# Substitutions in a minibinder against a Bacillaceae DUF4830 protein

The surface covered by the binder combined an exposed β-sheet face, a neighboring helical segment, and a long loop carrying methionine, leucine and glycine residues. It belonged to a DUF4830 domain-containing protein from Bacillaceae, and the binder was a 68-residue miniprotein. All structures and binding changes described here are computational predictions, not experimental observations.

Target sequence: MQRILEDKGYDELSYEGERTRTYTISDLTKLPAKQDWAVQSIEPEPYLNKEIHLVRFFVKGHPLDNEFQEGKISVTVMMWNREVIGGTSFPYSKHNDMLGGSYSLDGKTSEEIQSK

Starting binder sequence: RSALERIARRNRLLFFSSPELLPVLRRELPGYTVEVIDDFRAGPLADPPFGNPDRTIYVARVTPRAAQ

Folding the sequences together gives this model.
């Protein structure tokens, strides 16, 4: 787990917890799951109805670091069968306010990922 | 150029947690149309325990006016 953050050069500030989620086809039509999957480079269908592990950290050294002064970046690592399959990230203010788009684990938008 | 404009340029949808931000977004992004198209509760996968539990997240579509 921490190896993925270290490999990307992200400094872990805190471990925020782990949860599981099972996605159905209906979930993919609704927010936030629709956008969470839209920023992944993999297709969601092979992972539907499977127990996906979501592990969240706050980090520094992330591409989104400059979005807010004194903020922090949340990353959520998506795992299946002990493998990292994707993730998301989001910038938070120092007061935990949310304002931003949908971003992959590495801070890329769906448009940036879909660029061929 | 503000951080808001940088974010709007990269994204077609903005997510925000404070409804008071909508008029700010419209004022600070005069080159964009900002339309709230959805909202959802920040459920166990979006925020708790990963953040602020049980708050509404608003979703706005941002569209450059220069496209008109």
């Amino acid at each position: 787990m921490q190896r993925i953050l270290e490999d990307k050069g992200y400094d872990e500030l805190s471990y925020e917890g782990e949860r599981t989620r099972t996605y159905t086809i209906s979930d993919l039509t609704k927010l936030p799951a629709k956008q969470d999957w839209a920023v992944q480079s993999i297709e969601p269908e092979p992972y539907l109805n499977k127990e996906i592990h979501l592990v969240r950290f706050f980090v520094k050294g992330h591409p989104l670091d400059n979005e807010f002064q004194e903020g922090k970046i949340s990353v959520t690592v998506m795992m299946w069968n002990r493998e990292v399959i994707g993730g998301t990230s989001f910038p938070y203010s120092k007061h935990n306010d949310m304002l931003g788009g949908s971003y992959s684990l590495d801070g890329k938008t769906s448009e940036e990922i879909q660029s061929k | 150029r503000s951080a808001l404009e940088r974010i709007a340029r990269r994204n077609r949808l903005l997510f925000f947690s404070s409804p008071e931000l909508l008029p700010v977004l419209r004022r600070e992004l005069p080159g964009y149309t900002v339309e709230v198209i959805d909202d959802f509760r920040a459920g166990p996968l979006a925020d708790p325990p990963f953040g602020n539990p049980d708050r509404t997240i608003y979703v706005a579509r941002v569209t450059p006016r220069a496209a008109q």

Initially, the binder's first strand ran beside target residues M98 to G101, its first helix reached toward target E112, and a long binder loop lay near target R19 and R56. Each mutant was made from, and compared with, the best design so far.

## The edges of the interface

The first mutant combined R12->T and F50->L, and predicted binding was essentially unchanged. In the loop after the binder's first helix, threonine replaced a salt bridge to target E111 with a hydrogen bond. In the long loop, leucine gave up the phenylalanine's contacts with target E16 to R19 and R56, resting against target F58 instead. Neither substitution was kept.

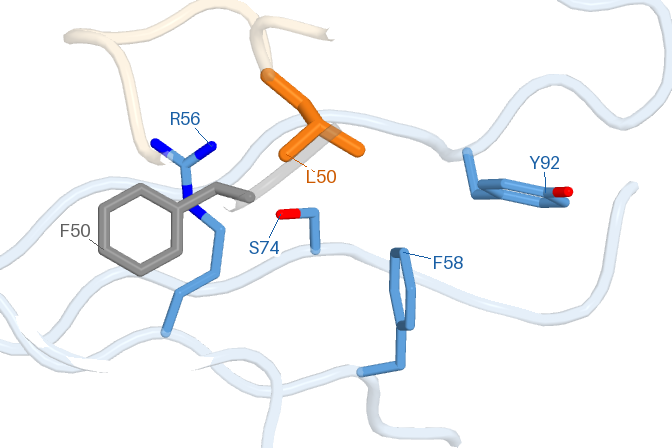
F50->L near target R56, F58, S74 and Y92, with the old binder laid onto the new pose; in all close-ups the old side chain is gray, the new one orange and target residues blue. These views use one predicted model apiece and draw its polar contacts as dashes; the text follows the consensus of the predictions, so the two can differ.

D38->F with P44->I also left the modelled interaction about as strong as before. Position 38, on the binder's second strand, touched target L31 with either side chain, while binder F40 lost its contact with that leucine. Isoleucine in the long loop only grazed target R19 and R21, much as proline had grazed R19. The added hydrophobic bulk apparently found little to bury, and the starting design was retained.

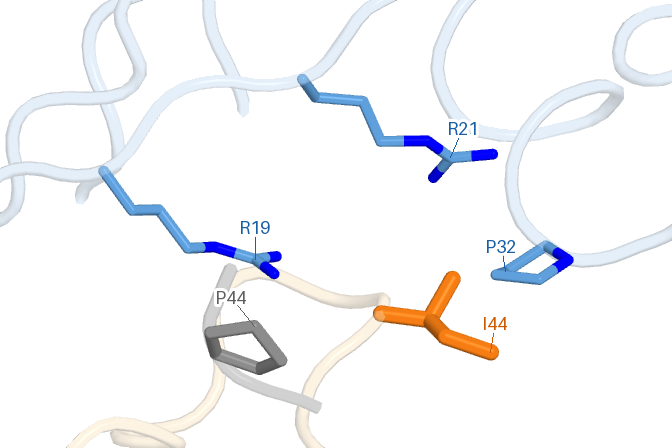
P44->I near target R19, R21 and P32, with the old binder overlaid on the new pose.

L25->M and P44->E together were predicted to improve binding. Methionine in the second helix had less contact with target L99 than leucine had, but E44 lay against target P32 and hydrogen-bonded through its backbone to target R21. The binder also repositioned, bringing its L13, L14 and L45 against target L31, G100 and P32, respectively. The gain may have come from this new seating, although neither substitution was tested alone. Both were carried forward.

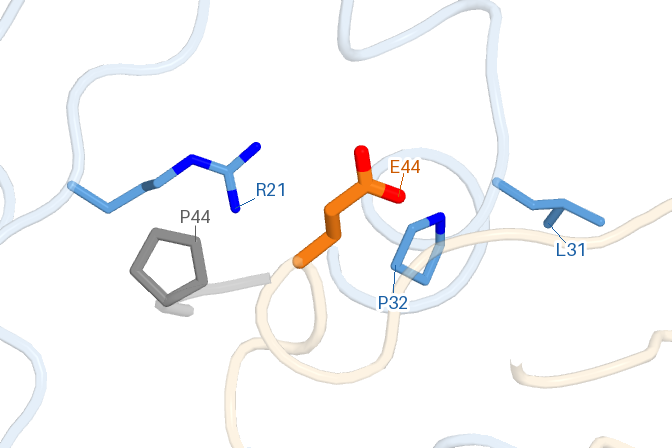
P44->E beside target R21, L31 and P32, with the old binder overlaid on the new pose.

With R12->E and E44->A, the modelled interface deteriorated sharply. Neither new residue held a lasting contact, so the salt bridge to target E111 and the links from position 44 to target R21 and P32 disappeared. The binder moved again, and its A46 lost backbone hydrogen bonds to target R19 and D36. Repulsion between binder E12 and target E111 and loosening of the long loop were both plausible causes. The pair was discarded.

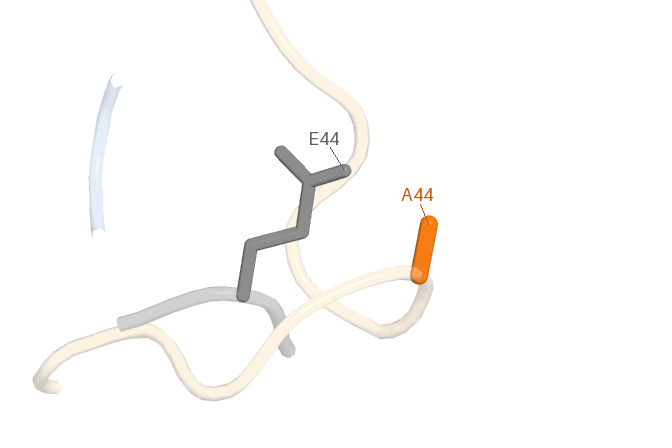
E44->A, with the old binder overlaid on the new pose and no target residue close enough to be drawn.

## The sheet face and the first helix

F50->W made no appreciable difference to predicted affinity. The larger ring kept the contacts with target R56 and F58 and extended to E16, S74 and Y92, while its backbone hydrogen-bonded to target N96. Since leucine had also been tolerated, this site seemed to accept hydrophobic side chains of quite different sizes without rewarding extra coverage. F50 was retained.

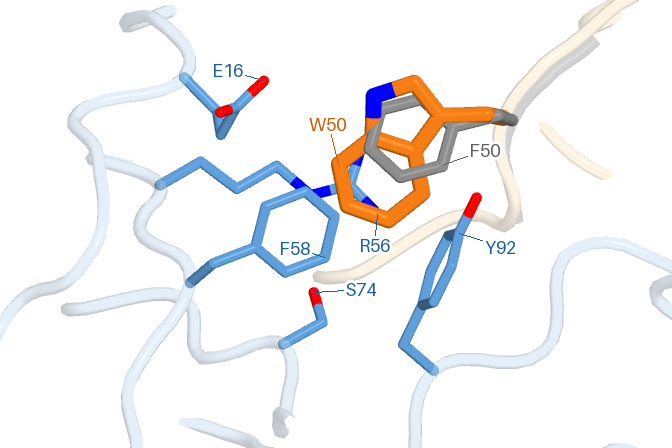
F50->W among target E16, R56, F58, S74 and Y92.

The next mutant carried L4->Q and R6->Q in the first helix and was computed to be neutral. Q4 merely brushed target L99, which leucine had lain against, and Q6 lost the arginine's hydrogen bond to the backbone of target E67. Both contacts therefore appeared peripheral, and the substitutions were not adopted.

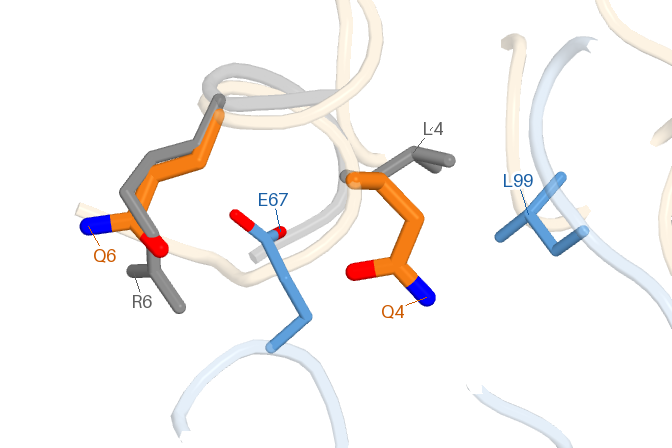
L4->Q and R6->Q near target E67 and L99.

Combining R10->Y with D47->F was expected to reduce affinity greatly. Binder R10, in the first helix, had formed a salt bridge with target E112 and hydrogen bonds with target G107 and T109; tyrosine only leaned on T109. Binder D47, in the long loop, had paired with target R56 and hydrogen-bonded to target S74. Phenylalanine spread across target G17 to R19, L54, R56 and T76, but could supply neither polar interaction. Broader contact apparently did not compensate for the lost charge pairs, and the mutant was dropped.

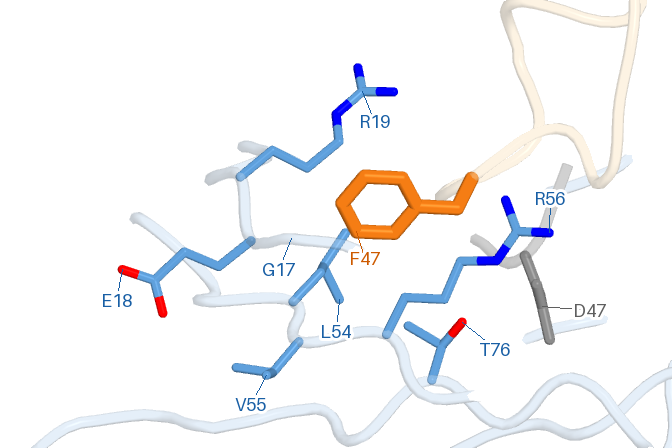
D47->F among target G17, E18, R19, L54, R56 and T76.

After I7->V, the modelled interaction was neither stronger nor weaker. Valine, shorter by one carbon, still met target F68 from the first helix and also touched target E67. Either branched side chain seemed adequate, and I7 stayed.

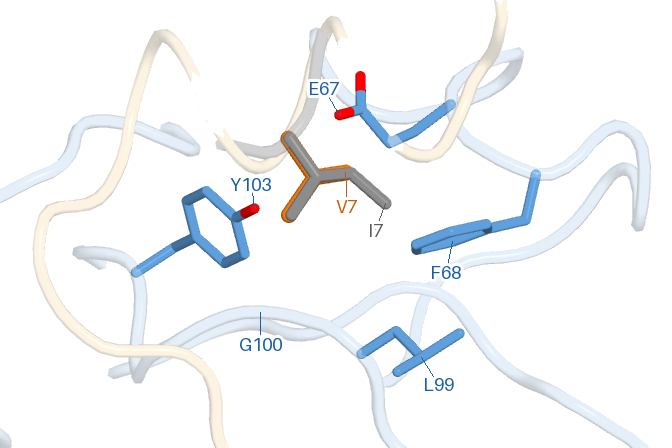
I7->V near target E67, F68, L99, G100 and Y103.

F40->Y with D47->Y was computed to be unfavorable. Y40 preserved the second strand's contacts with target L31 and P32. Y47, however, lost the salt bridge to target R56 and the hydrogen bond to S74, and only skimmed the surrounding surface. Binder A46 also lost its backbone bond to target R19. These changes pointed to position 47 as the likelier cause, although it was not isolated. Neither tyrosine was kept.

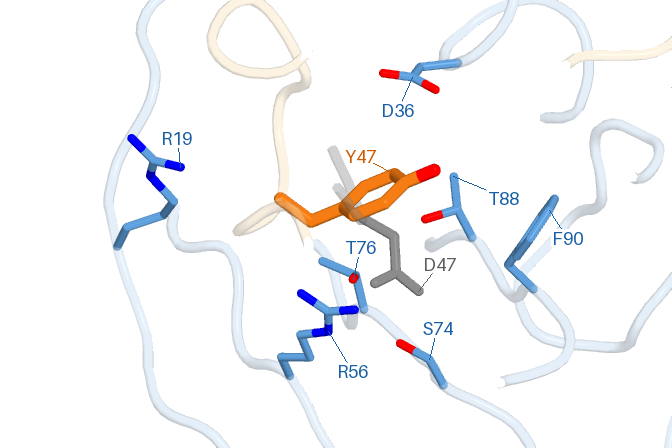
D47->Y near target R19, D36, R56, S74, T76, T88 and F90.

## The end of the first helix

On its own, R10->P was predicted to impair binding. Proline touched target T109 and preserved the backbone hydrogen bond to it, but lost the salt bridge to target E112 and the bond to the backbone of target G107. Binder S17 gained hydrogen bonds to target M98, which did not offset the loss. Arginine was retained.

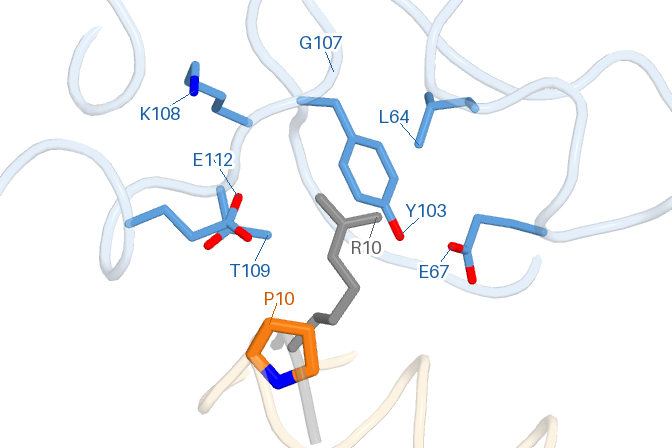
R10->P near target E67, G107, T109 and E112.

The substitution R10->H made the modelled interaction much weaker. Histidine likewise kept the backbone bond to target T109 and touched E112, but being shorter and mostly uncharged, it replaced neither the salt bridge nor the bond to G107. Binder N11 also lost its hydrogen bond to target Y103. Together with the proline result, this suggested that the site needed arginine's reach and positive charge, and R10 again remained.

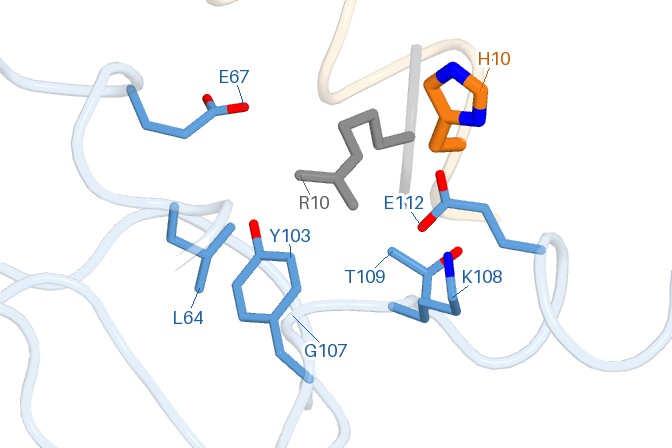
R10->H near target E67, G107, T109 and E112.

## The first strand and the flanking loops

When A3->R and F15->Y were introduced, the modelled interface improved. R3 reached from the first helix to target F68, where alanine had made no persistent contact. On the first strand, Y15 kept the contacts with target M98 and G101 and the backbone pairing with G100. It added a contact with target P32, a hydrogen bond to Q35 and a backbone bond to L99. The hydroxyl plausibly suited this partly polar site, but its effect could not be separated from that of R3. Both substitutions entered the best design so far.

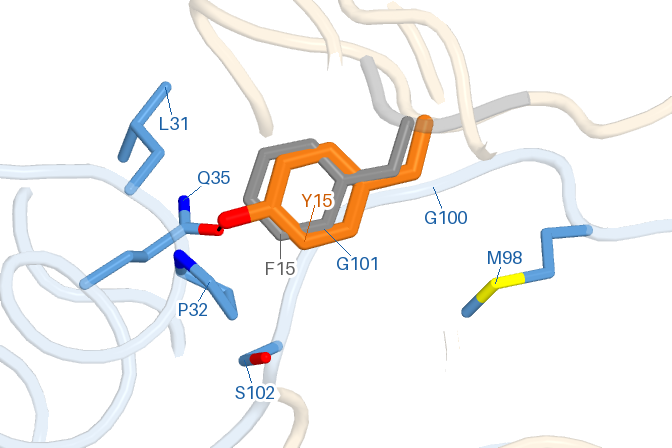
F15->Y among target P32, Q35, M98, G100 and G101.

R12->N plus A46->M had little effect on predicted binding. Asparagine exchanged the salt bridge to target E111 for hydrogen bonds, resembling the earlier threonine. Methionine preserved the backbone bonds from position 46 to target R19 and D36 and reached target Y23, L54, M78 and T88. The contacts did not explain why this added hydrophobic coverage brought no net gain. Neither substitution was carried forward.

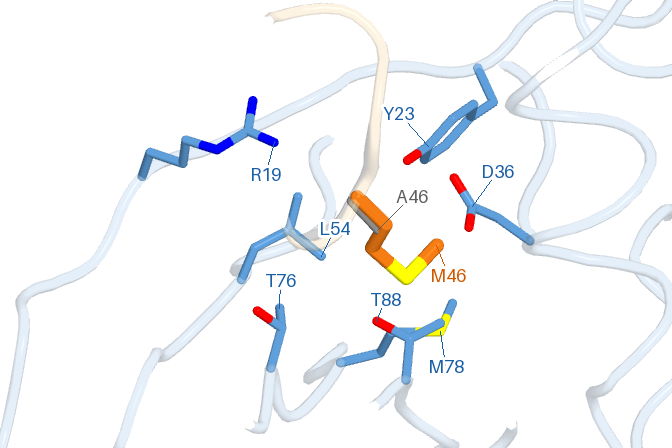
A46->M near target R19, Y23, D36, L54, M78 and T88.

The pairing of R10->E and Y15->P was computed to be strongly unfavorable. Glutamate lost the arginine's salt bridges, which in this design involved target E67 as well as E112, and placed a negative charge near target E111. Proline kept a backbone bond to target G100 but lost the hydrogen bonds to Q35 and L99. The charge reversal fitted the earlier losses at position 10, though proline, which lacks an amide hydrogen, may also have strained the strand. The mutant was set aside.

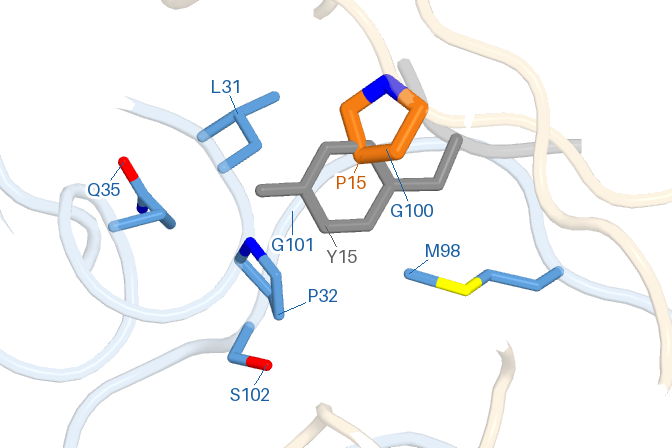
Y15->P among target L31, P32, Q35, M98, G100 and G101.

For R3->Q with Y15->L, the expected affinity hardly moved. Q3 made only glancing contact with target E67 and F68. L15 lost the hydrogen bond to target Q35 but still touched M98 and paired with the backbone of G100. Nearby, binder L13, F16 and S17 gained contacts with target Q35, L99 and M98, respectively, and may have compensated. R3 and Y15 were retained, although neither appeared indispensable.

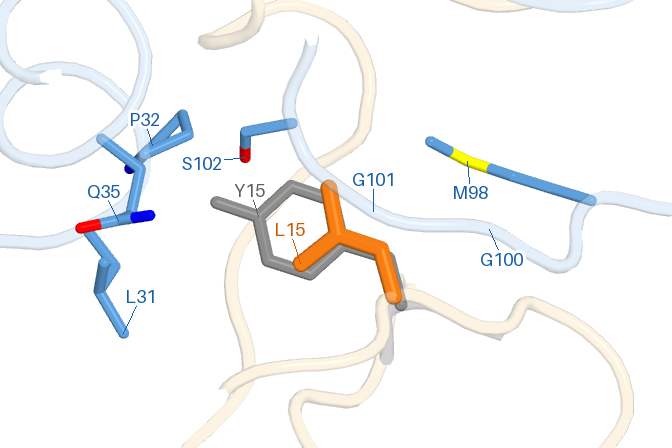
Y15->L near target P32, Q35, M98, G100 and G101.

R6->N and M25->I left the modelled interface about as favorable as before. Asparagine lost the arginine's faint contacts with target N66 and E67, while isoleucine restored firmer contact between the second helix and target L99. Binder Y15 meanwhile lost its hydrogen bond to target Q35. These small changes may have cancelled, and the best design so far was unchanged.

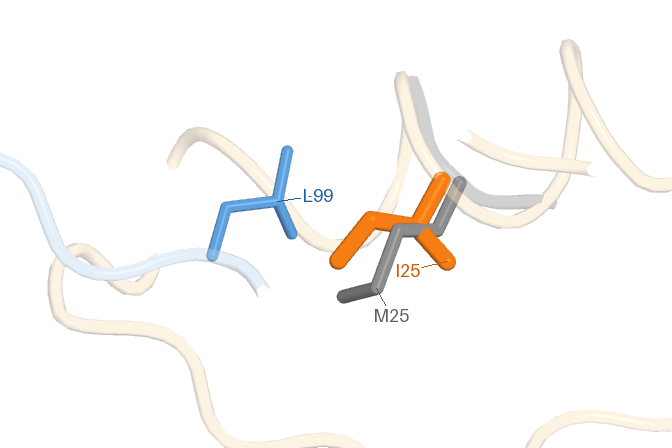
M25->I beside target L99.

N11->R was expected to enhance affinity. Asparagine, just after the first helix, had offered a hydrogen bond to target Y103. Arginine instead lay along target G100, G101, Y103 and T109 and hydrogen-bonded to the backbone of G101 and S102. Binder S17 also gained hydrogen bonds to target M98. The long side chain and its guanidinium group probably suited the accessible backbone carbonyls of this glycine-containing loop. The substitution was kept.

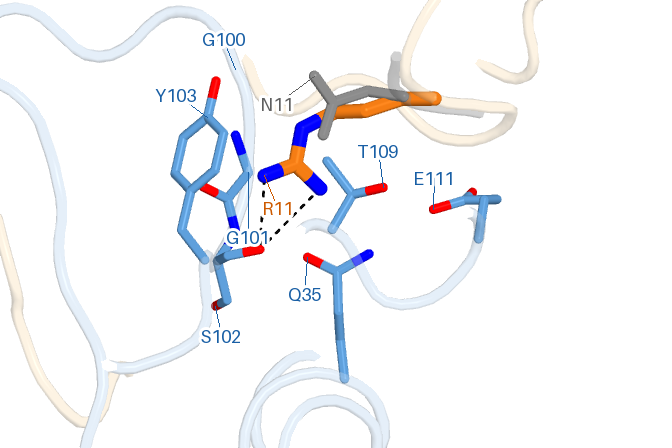
N11->R beside target G100, G101, S102, Y103 and T109.

## The whole interface

The best design overall carried A3->R, N11->R, F15->Y, L25->M and P44->E. It was predicted to bind far better than the starting design, and its interface was modelled with confidence.

Final binder sequence: RSRLERIARRRRLLYFSSPELLPVMRRELPGYTVEVIDDFRAGELADPPFGNPDRTIYVARVTPRAAQ

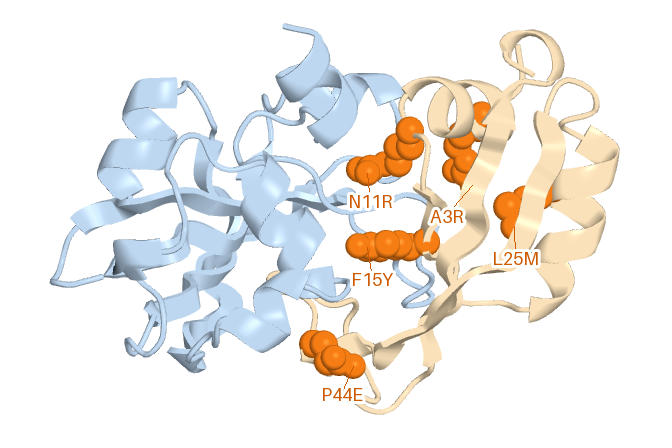
The final complex, with the target pale blue, the binder pale orange and the side chains that differ from the start shown as orange spheres.

The predictions favored arginine at binder positions 10 and 11, the first to pair with target E112 and the second to hydrogen-bond to the backbone of target G101 and S102. These two had support from single substitutions. Evidence from paired substitutions favored aspartate at binder position 47, facing target R56, S74 and T76, and glutamate at 44, in a loop held by backbone bonds to target R19, R21 and D36.

Between these polar anchors, the favored designs paired binder position 15 with the backbone of target G100, using tyrosine or another sizable hydrophobic residue, and covered target L31, P32, M98 and L99 with largely nonpolar contacts. Binder positions 7 and 50 tolerated hydrophobic alternatives, and position 12 accepted neutral polar residues. The predictions argued against replacing R10, placing an aromatic ring at 47, or bringing acidic side chains near target E111 and E112. Extra hydrophobic bulk at 38, 46 or 50 offered no computed advantage.